Substitutions in an antibody Fv against a mycobacterial DUF2690 protein

The target is a DUF2690 domain-containing protein from Mycobacterium: MFATKFAAAAAAVTAMLAASTGVAHAEATAPVGFWTTGTGSEQLLVSQSGCSLANAAGVPTTSGPCAWNPTSRGGILTIMSSQTYRPAPVYFNVVWVNQSTITVEGDVFYRR

The starting Fv, numbered sequentially along each chain: VH: EVQLVQSGAEVKKPGASVKVSCKASGYTFTERAMHWVRQAPGQGLEWIGYINVSLNEATYRRKFQGRVTMTADTSTSTVYMELSSLRSEDTAVYYCARKLPPKRPLGALAYWGQGTLVTVSS VL: DVQVTQSPSSLSASVGDRVTITCRSSQSLYNFIFGNSLSWYLHKPGKAPQLLIYEASTRASGVPDRFSGSGSGTDFTLTISSLQPEDFATYYCQQGGYSPPTFGQGTKVEIK

A model of the two together, with the target as the first chain:
Amino acid sequence: MFATKFAAAAAAVTAMLAASTGVAHAEATAPVGFWTTGTGSEQLLVSQSGCSLANAAGVPTTSGPCAWNPTSRGGILTIMSSQTYRPAPVYFNVVWVNQSTITVEGDVFYRR
Amino acid sequence: EVQLVQSGAEVKKPGASVKVSCKASGYTFTERAMHWVRQAPGQGLEWIGYINVSLNEATYRRKFQGRVTMTADTSTSTVYMELSSLRSEDTAVYYCARKLPPKRPLGALAYWGQGTLVTVSS
Amino acid sequence: DVQVTQSPSSLSASVGDRVTITCRSSQSLYNFIFGNSLSWYLHKPGKAPQLLIYEASTRASGVPDRFSGSGSGTDFTLTISSLQPEDFATYYCQQGGYSPPTFGQGTKVEIK
Repeated sequence: MFATKFAAAAAAVTAMLAASTGVAHAEATAPVGFWTTGTGSEQLLVSQSGCSLANAAGVPTTSGPCAWNPTSRGGILTIMSSQTYRPAPVYFNVVWVNQSTITVEGDVFYRR
Repeated sequence: EVQLVQSGAEVKKPGASVKVSCKASGYTFTERAMHWVRQAPGQGLEWIGYINVSLNEATYRRKFQGRVTMTADTSTSTVYMELSSLRSEDTAVYYCARKLPPKRPLGALAYWGQGTLVTVSS
Repeated sequence: DVQVTQSPSSLSASVGDRVTITCRSSQSLYNFIFGNSLSWYLHKPGKAPQLLIYEASTRASGVPDRFSGSGSGTDFTLTISSLQPEDFATYYCQQGGYSPPTFGQGTKVEIK
């Protein structure tokens, strides 16, 4: 299993960016947790051991390594499949609305 | 059922601005992004960007950065797209559109407004 | 930007013909979690585009079974097994694997 790029890369990048670039204030925290759309049609789990996506039935997909690159109000969540010969990263623009609500590519997800 | 109803056709001179509206119904307006796509005469479809309705914040395709502004009015369930510094090549039918919700295929636009023709001529 | 290129640009056909349209992406659209992020649309003058196929091969709700999609990675095909009078239109493929989403230049299907 890849070392989770999410925790290690995010921490290292955040520290370097904060020290070297004078990055805007509190860089947004990674959206660790379990999140669903309002209808439950999409389910997102973000953890230090990886990320997973599931359909409305809650059928989990393979956990893949994921990474977080913060901005001032959110960041880019990158998910890579651990089961392909040439994994292609998928990038999601995440923005925090409040402690229990994020948007992913403009769609609302609620913390559960 | 999801419906997207757009404002009527517009005729503008070069250098002017146009603001097209898209009124949504049949779903929770604030929970889904709204996309904009255009088609110039004799050309293919071109994605412009989307608005995060929950935050009233937009992401634009690079070629439109600085000329396009998208906003949302939650009280009327209406999204607006304003394009400024109009040129003749901006003549197009402009569509609002929303993604297919049950799976996460990126860019699959299942629900479309009827289109708004914007003509830019001197 | 990832480009998608359609072939042919136009074709003439008769009612009942089998029609094949291809779409080639400049980068692979395969994602282990989401599959192939390629969609097909039908567009008639004066009307909004209509989604026909998403995820390369999944038919959208209400779309007749004469429409089928196939392919993976960079090469995709839309097939109309028996062309009907209402099928004379312009067809577009669209990649959604990379931001920005991009459309093919279109294939005009005309009556012979």

All structures and binding effects here are computed predictions that only experiments could confirm.

1. Problem: What does heavy-chain Y50R, in CDR-H2, do to the starting design? Solution: Predicted binding is reduced, and the start remains the incumbent, the best design so far. The tyrosine lies against target E105 and hydrogen-bonds to it. Arginine might seem a natural partner for glutamate, but this variant cannot be placed reliably on the target, suggesting that the ring's fit matters more than opposite charge.

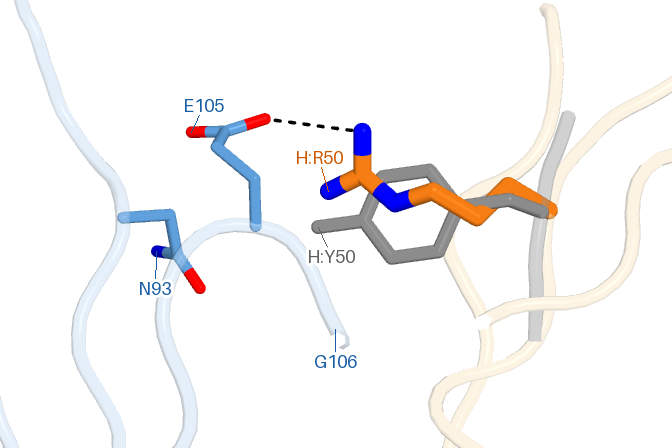
Heavy-chain Y50R, with the old side chain gray, the new one orange, and target N93, E105 and G106 blue. Each close-up shows one of several predicted models, with close polar atoms joined by dashes; the text goes by what most predictions agree on, which may be fewer bonds.

2. Problem: How does heavy-chain T30I, beside CDR-H1 residue E31, fare? Solution: Predicted binding is essentially unchanged, so the incumbent stays. Threonine and isoleucine both merely graze target V108, so the added hydrophobic surface probably goes unused. Elsewhere, light-chain F32 and I33 lose contact with target S81 and L53, respectively.

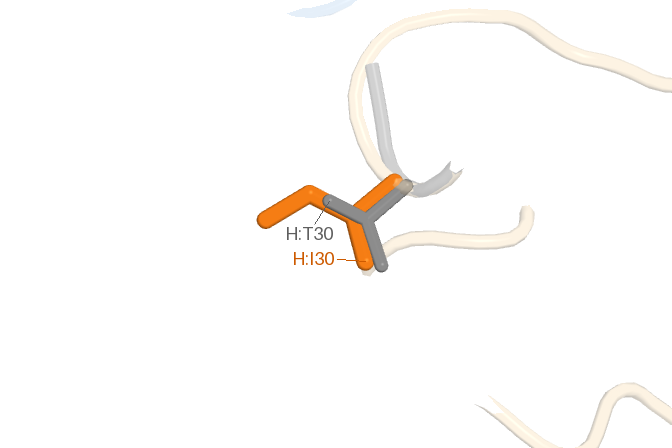
Heavy-chain T30I, with no target residue near enough to draw.

3. Problem: What follows from heavy-chain N52P, in CDR-H2? Solution: The variant scores far below the incumbent. The asparagine hydrogen-bonds to target T103 and nestles against T103 and G106. Proline cannot make that bond and constrains the backbone. Either effect could be responsible, but the modelled complex is too uncertain to tell.

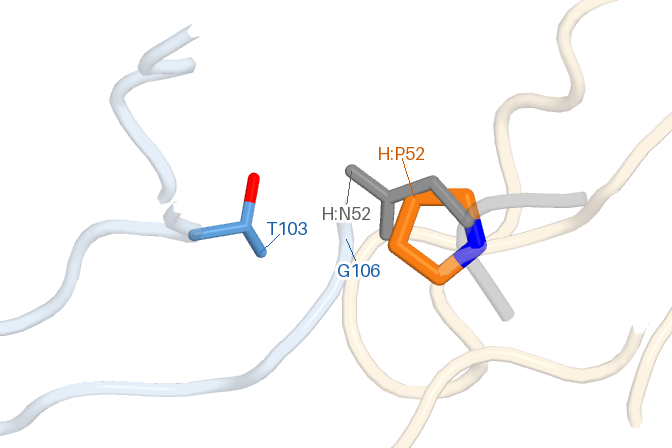
Heavy-chain N52P beside target T103 and G106.

4. Problem: How does heavy-chain A33V, in CDR-H1, compare? Solution: It is expected to be a much weaker binder. The alanine sits against target G106 and forms a backbone-mediated hydrogen bond with D107. No dependable binding geometry emerges for valine, whose branched side chain plausibly crowds this close approach.

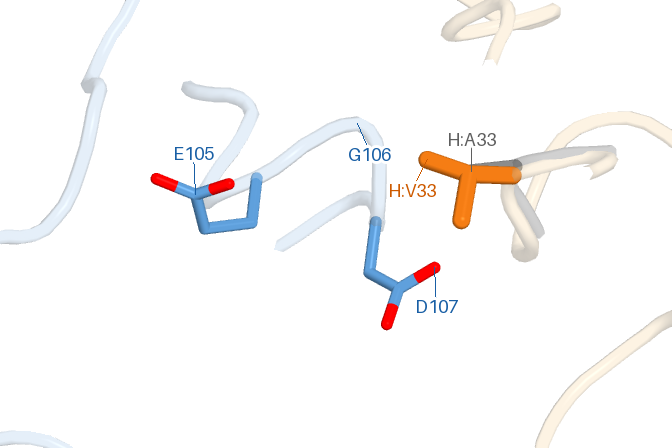
Heavy-chain A33V laid onto the earlier pose, with target E105, G106 and D107.

5. Problem: What is the effect of heavy-chain E31M, in CDR-H1? Solution: The substitution is predicted to weaken binding. The glutamate pairs backbone to backbone with target V108, rests against V108 and Y110, and hydrogen-bonds to Y110. Methionine offers similar length without the carboxylate, so losing the Y110 bond is a likely cause, although the variant's placement is uncertain.

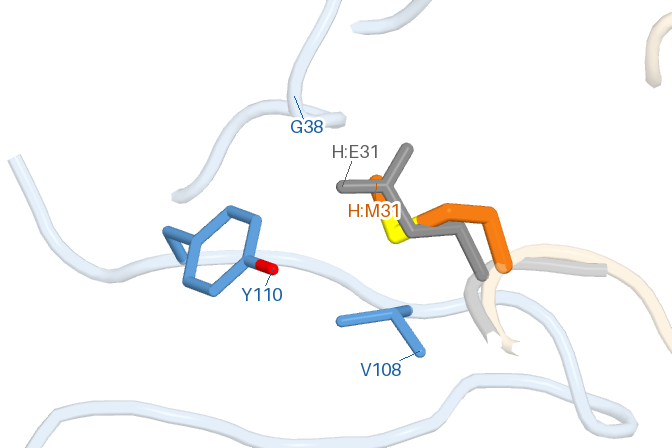
Heavy-chain E31M with target G38, V108 and Y110.

6. Problem: What about heavy-chain E31N, at the same position? Solution: This variant also scores below the incumbent, which is still the starting design. Asparagine can form hydrogen bonds but is shorter and uncharged, and its complex cannot be modelled with confidence. Together, the two substitutions suggest that glutamate's combination of reach and carboxylate suits target Y110.

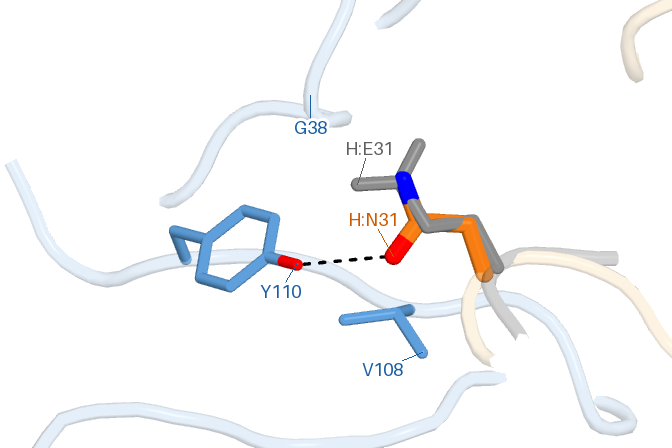
Heavy-chain E31N with target G38, V108 and Y110.

7. Problem: How does heavy-chain K103L, in CDR-H3, fare? Solution: Predicted binding is greatly improved, and the variant becomes the incumbent. Lysine only brushes target E42, whereas leucine settles against E42, F92, V104 and F109. This largely hydrophobic patch probably accepts leucine more readily than a charge that is costly to bury. The pose also shifts: heavy-chain R32 and P102 close on target D107, and that proline reaches target T37. Heavy-chain Y50 loses its hydrogen bond to target E105, and light-chain F34 leaves target L53 and V90.

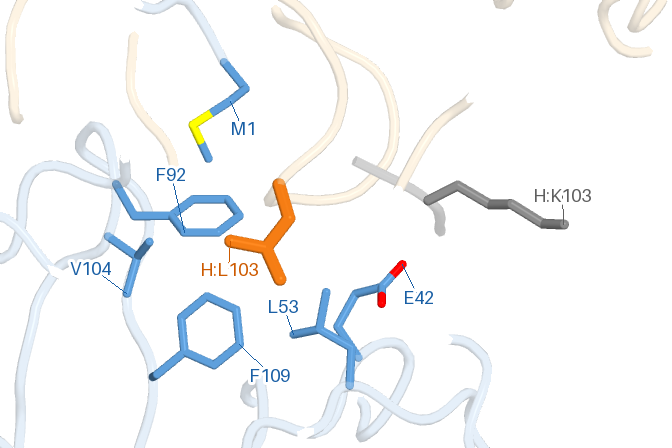
Heavy-chain K103L, with the old binder laid onto the new pose, among target E42, L53, F92, V104 and F109.

8. Problem: What does heavy-chain L106R, also in CDR-H3, do? Solution: It scores about level with the incumbent and is not kept. Leucine has no consistent target contact in this model, while arginine hydrogen-bonds to the backbone of target Y91. Heavy-chain P101, L103 and R104 also gain contacts with target E42. The cost of stripping water from arginine may offset these additions.

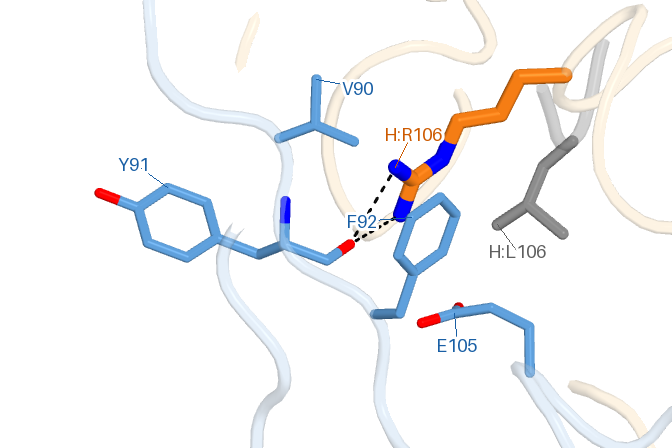
Heavy-chain L106R, with the old binder laid onto the new pose, near target V90, Y91, F92 and E105.

9. Problem: How does light-chain Y98L, in CDR-L3, compare? Solution: Predicted binding is about the same, and tyrosine stays. Neither residue engages the target consistently, which probably explains why exchanging an aromatic side chain for an aliphatic one matters so little.

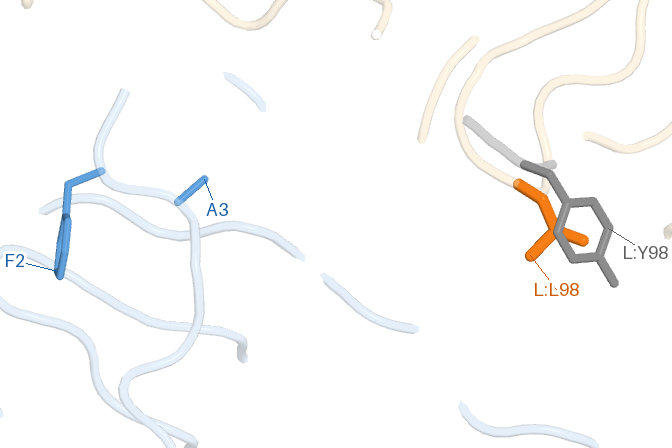
Light-chain Y98L with target F2 and A3.

10. Problem: What follows from heavy-chain P102A, in CDR-H3? Solution: Predicted binding is effectively unchanged, so proline remains. Proline touches target T37, E42, D107 and F109; alanine still rests on the last two and forms a backbone hydrogen bond with E42. Heavy-chain Y50 regains its bond to target E105, while heavy-chain L103 gains a backbone bond with target E42 but leaves V104. Gains and losses appear to cancel.

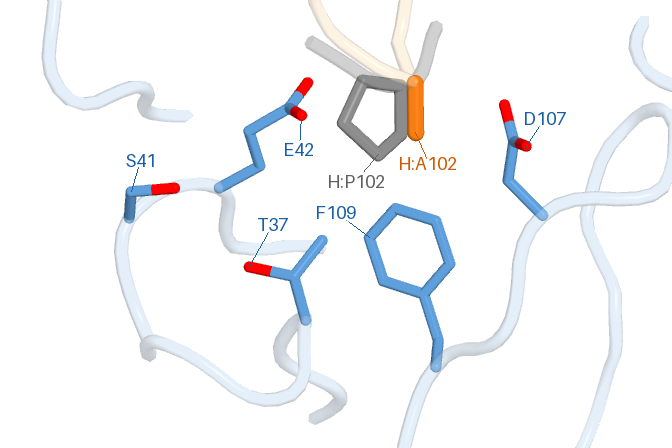
Heavy-chain P102A among target T37, E42, D107 and F109.

11. Problem: What is the effect of heavy-chain P101L, the neighboring CDR-H3 position? Solution: It is predicted to strengthen binding and joins K103L in the incumbent. The contacts do not explain this: neither residue holds a steady contact with the target, and heavy-chain Y50 stops resting against target E105. A change in the loop's preferred shape is one possibility.

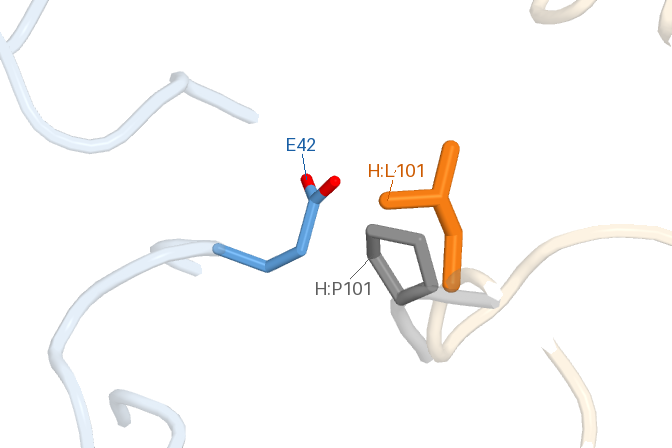
Heavy-chain P101L near target E42.

12. Problem: How does light-chain G97R, in CDR-L3, fare? Solution: The variant scores roughly even with the incumbent and is set aside. Where glycine has no lasting contact, arginine hydrogen-bonds to the backbone of target P89. Heavy-chain A33 and Y50 gain contacts with target G106 and E105, respectively, and heavy-chain L103 trades target V104 for L53. Immobilizing a long, flexible side chain may cost what these contacts return.

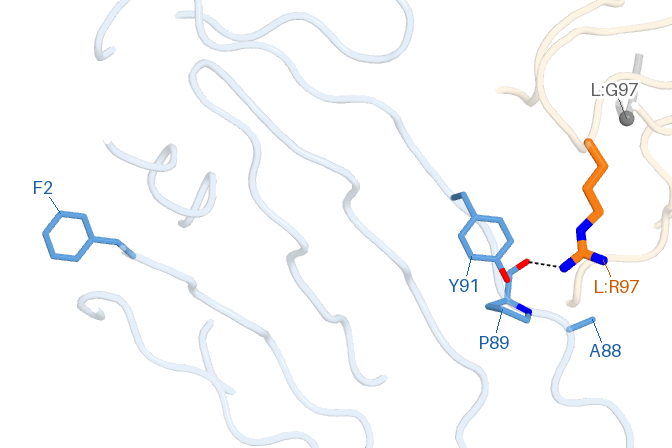
Light-chain G97R with target A88, P89 and Y91.

13. Problem: What does light-chain F34L, in CDR-L1, do? Solution: The variant is expected to be a stronger binder and becomes the incumbent. Phenylalanine at this stage touches only target F92, whereas leucine, in a shifted pose, fits among L53, I79, V90 and F92. The smaller, branched side chain seems to match this hydrophobic surface better than a flat ring. Heavy-chain A33 and Y50 gain hydrogen bonds to target G106 and E105, respectively. Meanwhile, heavy-chain R104 loses a salt bridge to target E42, and light-chain F32 leaves target I79 and M80.

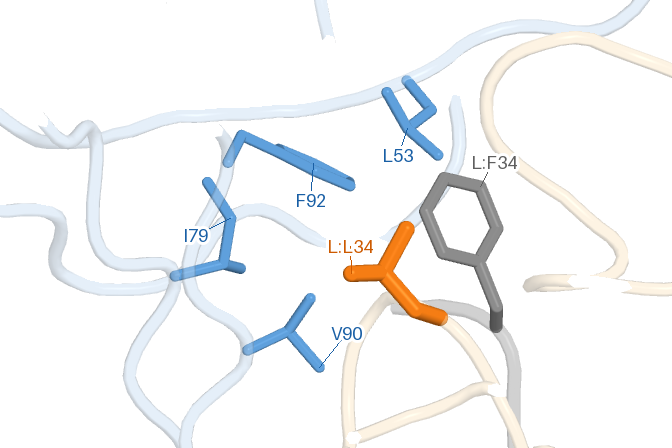
Light-chain F34L, with the old binder laid onto the new pose, among target L53, I79, V90 and F92.

14. Problem: How does heavy-chain L101G, in CDR-H3, compare? Solution: Predicted binding is reduced, so leucine stays. In the current pose leucine leans on target E42, which glycine scarcely reaches. Heavy-chain L103 also loses target L44, F92 and V104, and new contacts from heavy-chain L106 and light-chain I33 and Y98 apparently do not compensate. Leucine at 101 may support a loop shape that neither rigid proline nor flexible glycine favors.

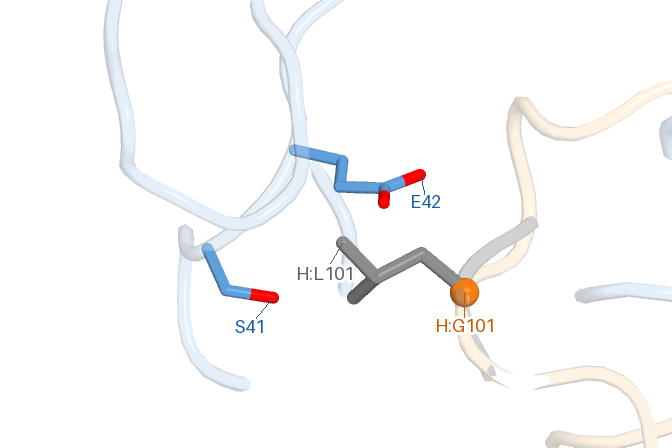
Heavy-chain L101G beside target S41 and E42.

15. Problem: What follows from heavy-chain T59S, in CDR-H2? Solution: Predicted binding is practically unchanged, and the incumbent stands. Neither side chain keeps contact with the target, so threonine's extra methyl group appears dispensable.

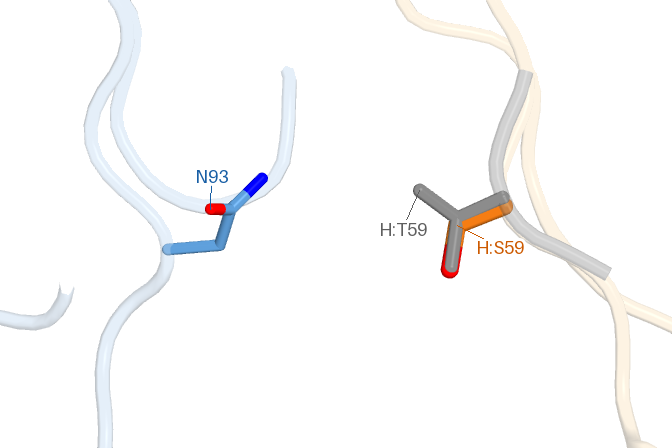
Heavy-chain T59S near target N93.

16. Problem: What is the effect of heavy-chain S54R, in CDR-H2? Solution: It scores about the same as the incumbent and is not carried forward. Serine skims target V97, T103 and V108, while arginine lies against them. Placing a charge on this mostly nonpolar surface may offset the fuller contact.

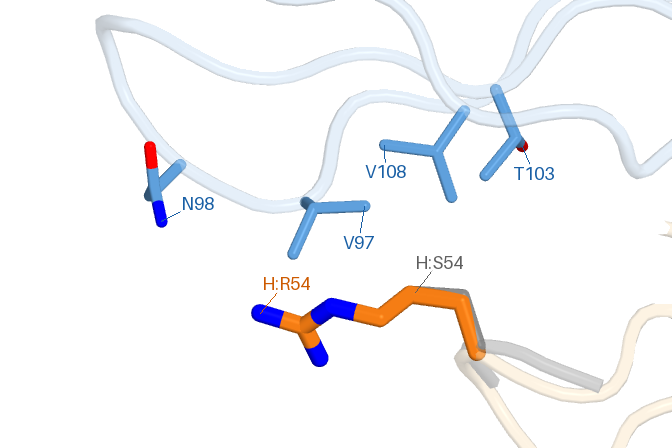
Heavy-chain S54R with target V97, N98, T103 and V108.

The best design overall carries heavy-chain P101L+K103L and light-chain F34L, and is expected to be a much stronger binder than the start.

Its sequence: VH: EVQLVQSGAEVKKPGASVKVSCKASGYTFTERAMHWVRQAPGQGLEWIGYINVSLNEATYRRKFQGRVTMTADTSTSTVYMELSSLRSEDTAVYYCARKLLPLRPLGALAYWGQGTLVTVSS VL: DVQVTQSPSSLSASVGDRVTITCRSSQSLYNFILGNSLSWYLHKPGKAPQLLIYEASTRASGVPDRFSGSGSGTDFTLTISSLQPEDFATYYCQQGGYSPPTFGQGTKVEIK

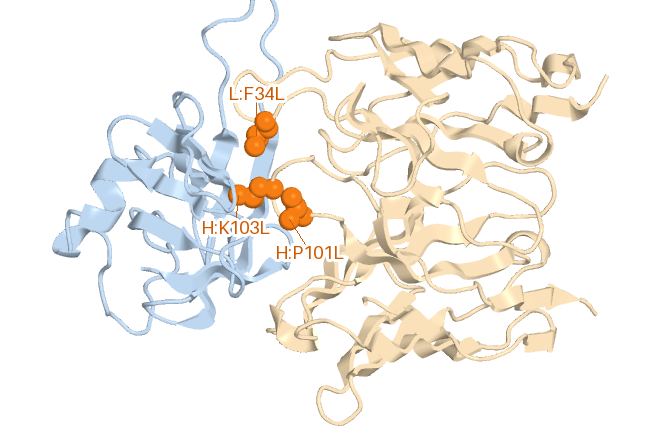
The whole final complex, with the target pale blue, the binder pale orange and side chains that differ from the start as orange spheres.

What does this target want from a binder? The predictions favor aliphatic side chains on the hydrophobic strand surface around target F92. In the confidently modelled final interface, heavy-chain L103 covers target L44, L53, F92, V104 and F109, while light-chain L34 covers target L53, I79, V90 and F92. Heavy-chain L106 and light-chain N31, F32 and I33 extend this footprint. Leucine is also preferred at heavy-chain 101, beside target E42, perhaps because it supports CDR-H3.

Around target T103 to Y110, the predictions favor preserving a close polar fit: heavy-chain E31 for target Y110, heavy-chain Y50 for target E105, heavy-chain N52 for target T103, and a small heavy-chain A33 against target G106. Salt bridges link heavy-chain R32 and K99 to target D107, and heavy-chain E57 to target R73, though no variant tests them.

In the heavy chain, the predictions disfavor methionine or asparagine at 31, valine at 33, arginine at 50, proline at 52, proline or glycine at 101, and lysine at 103. In the light chain, phenylalanine at 34 scores below leucine. Arginines at heavy-chain 54 and 106 or light-chain 97 add contacts without improving predicted binding, so an extra contact alone is little reason to keep a substitution.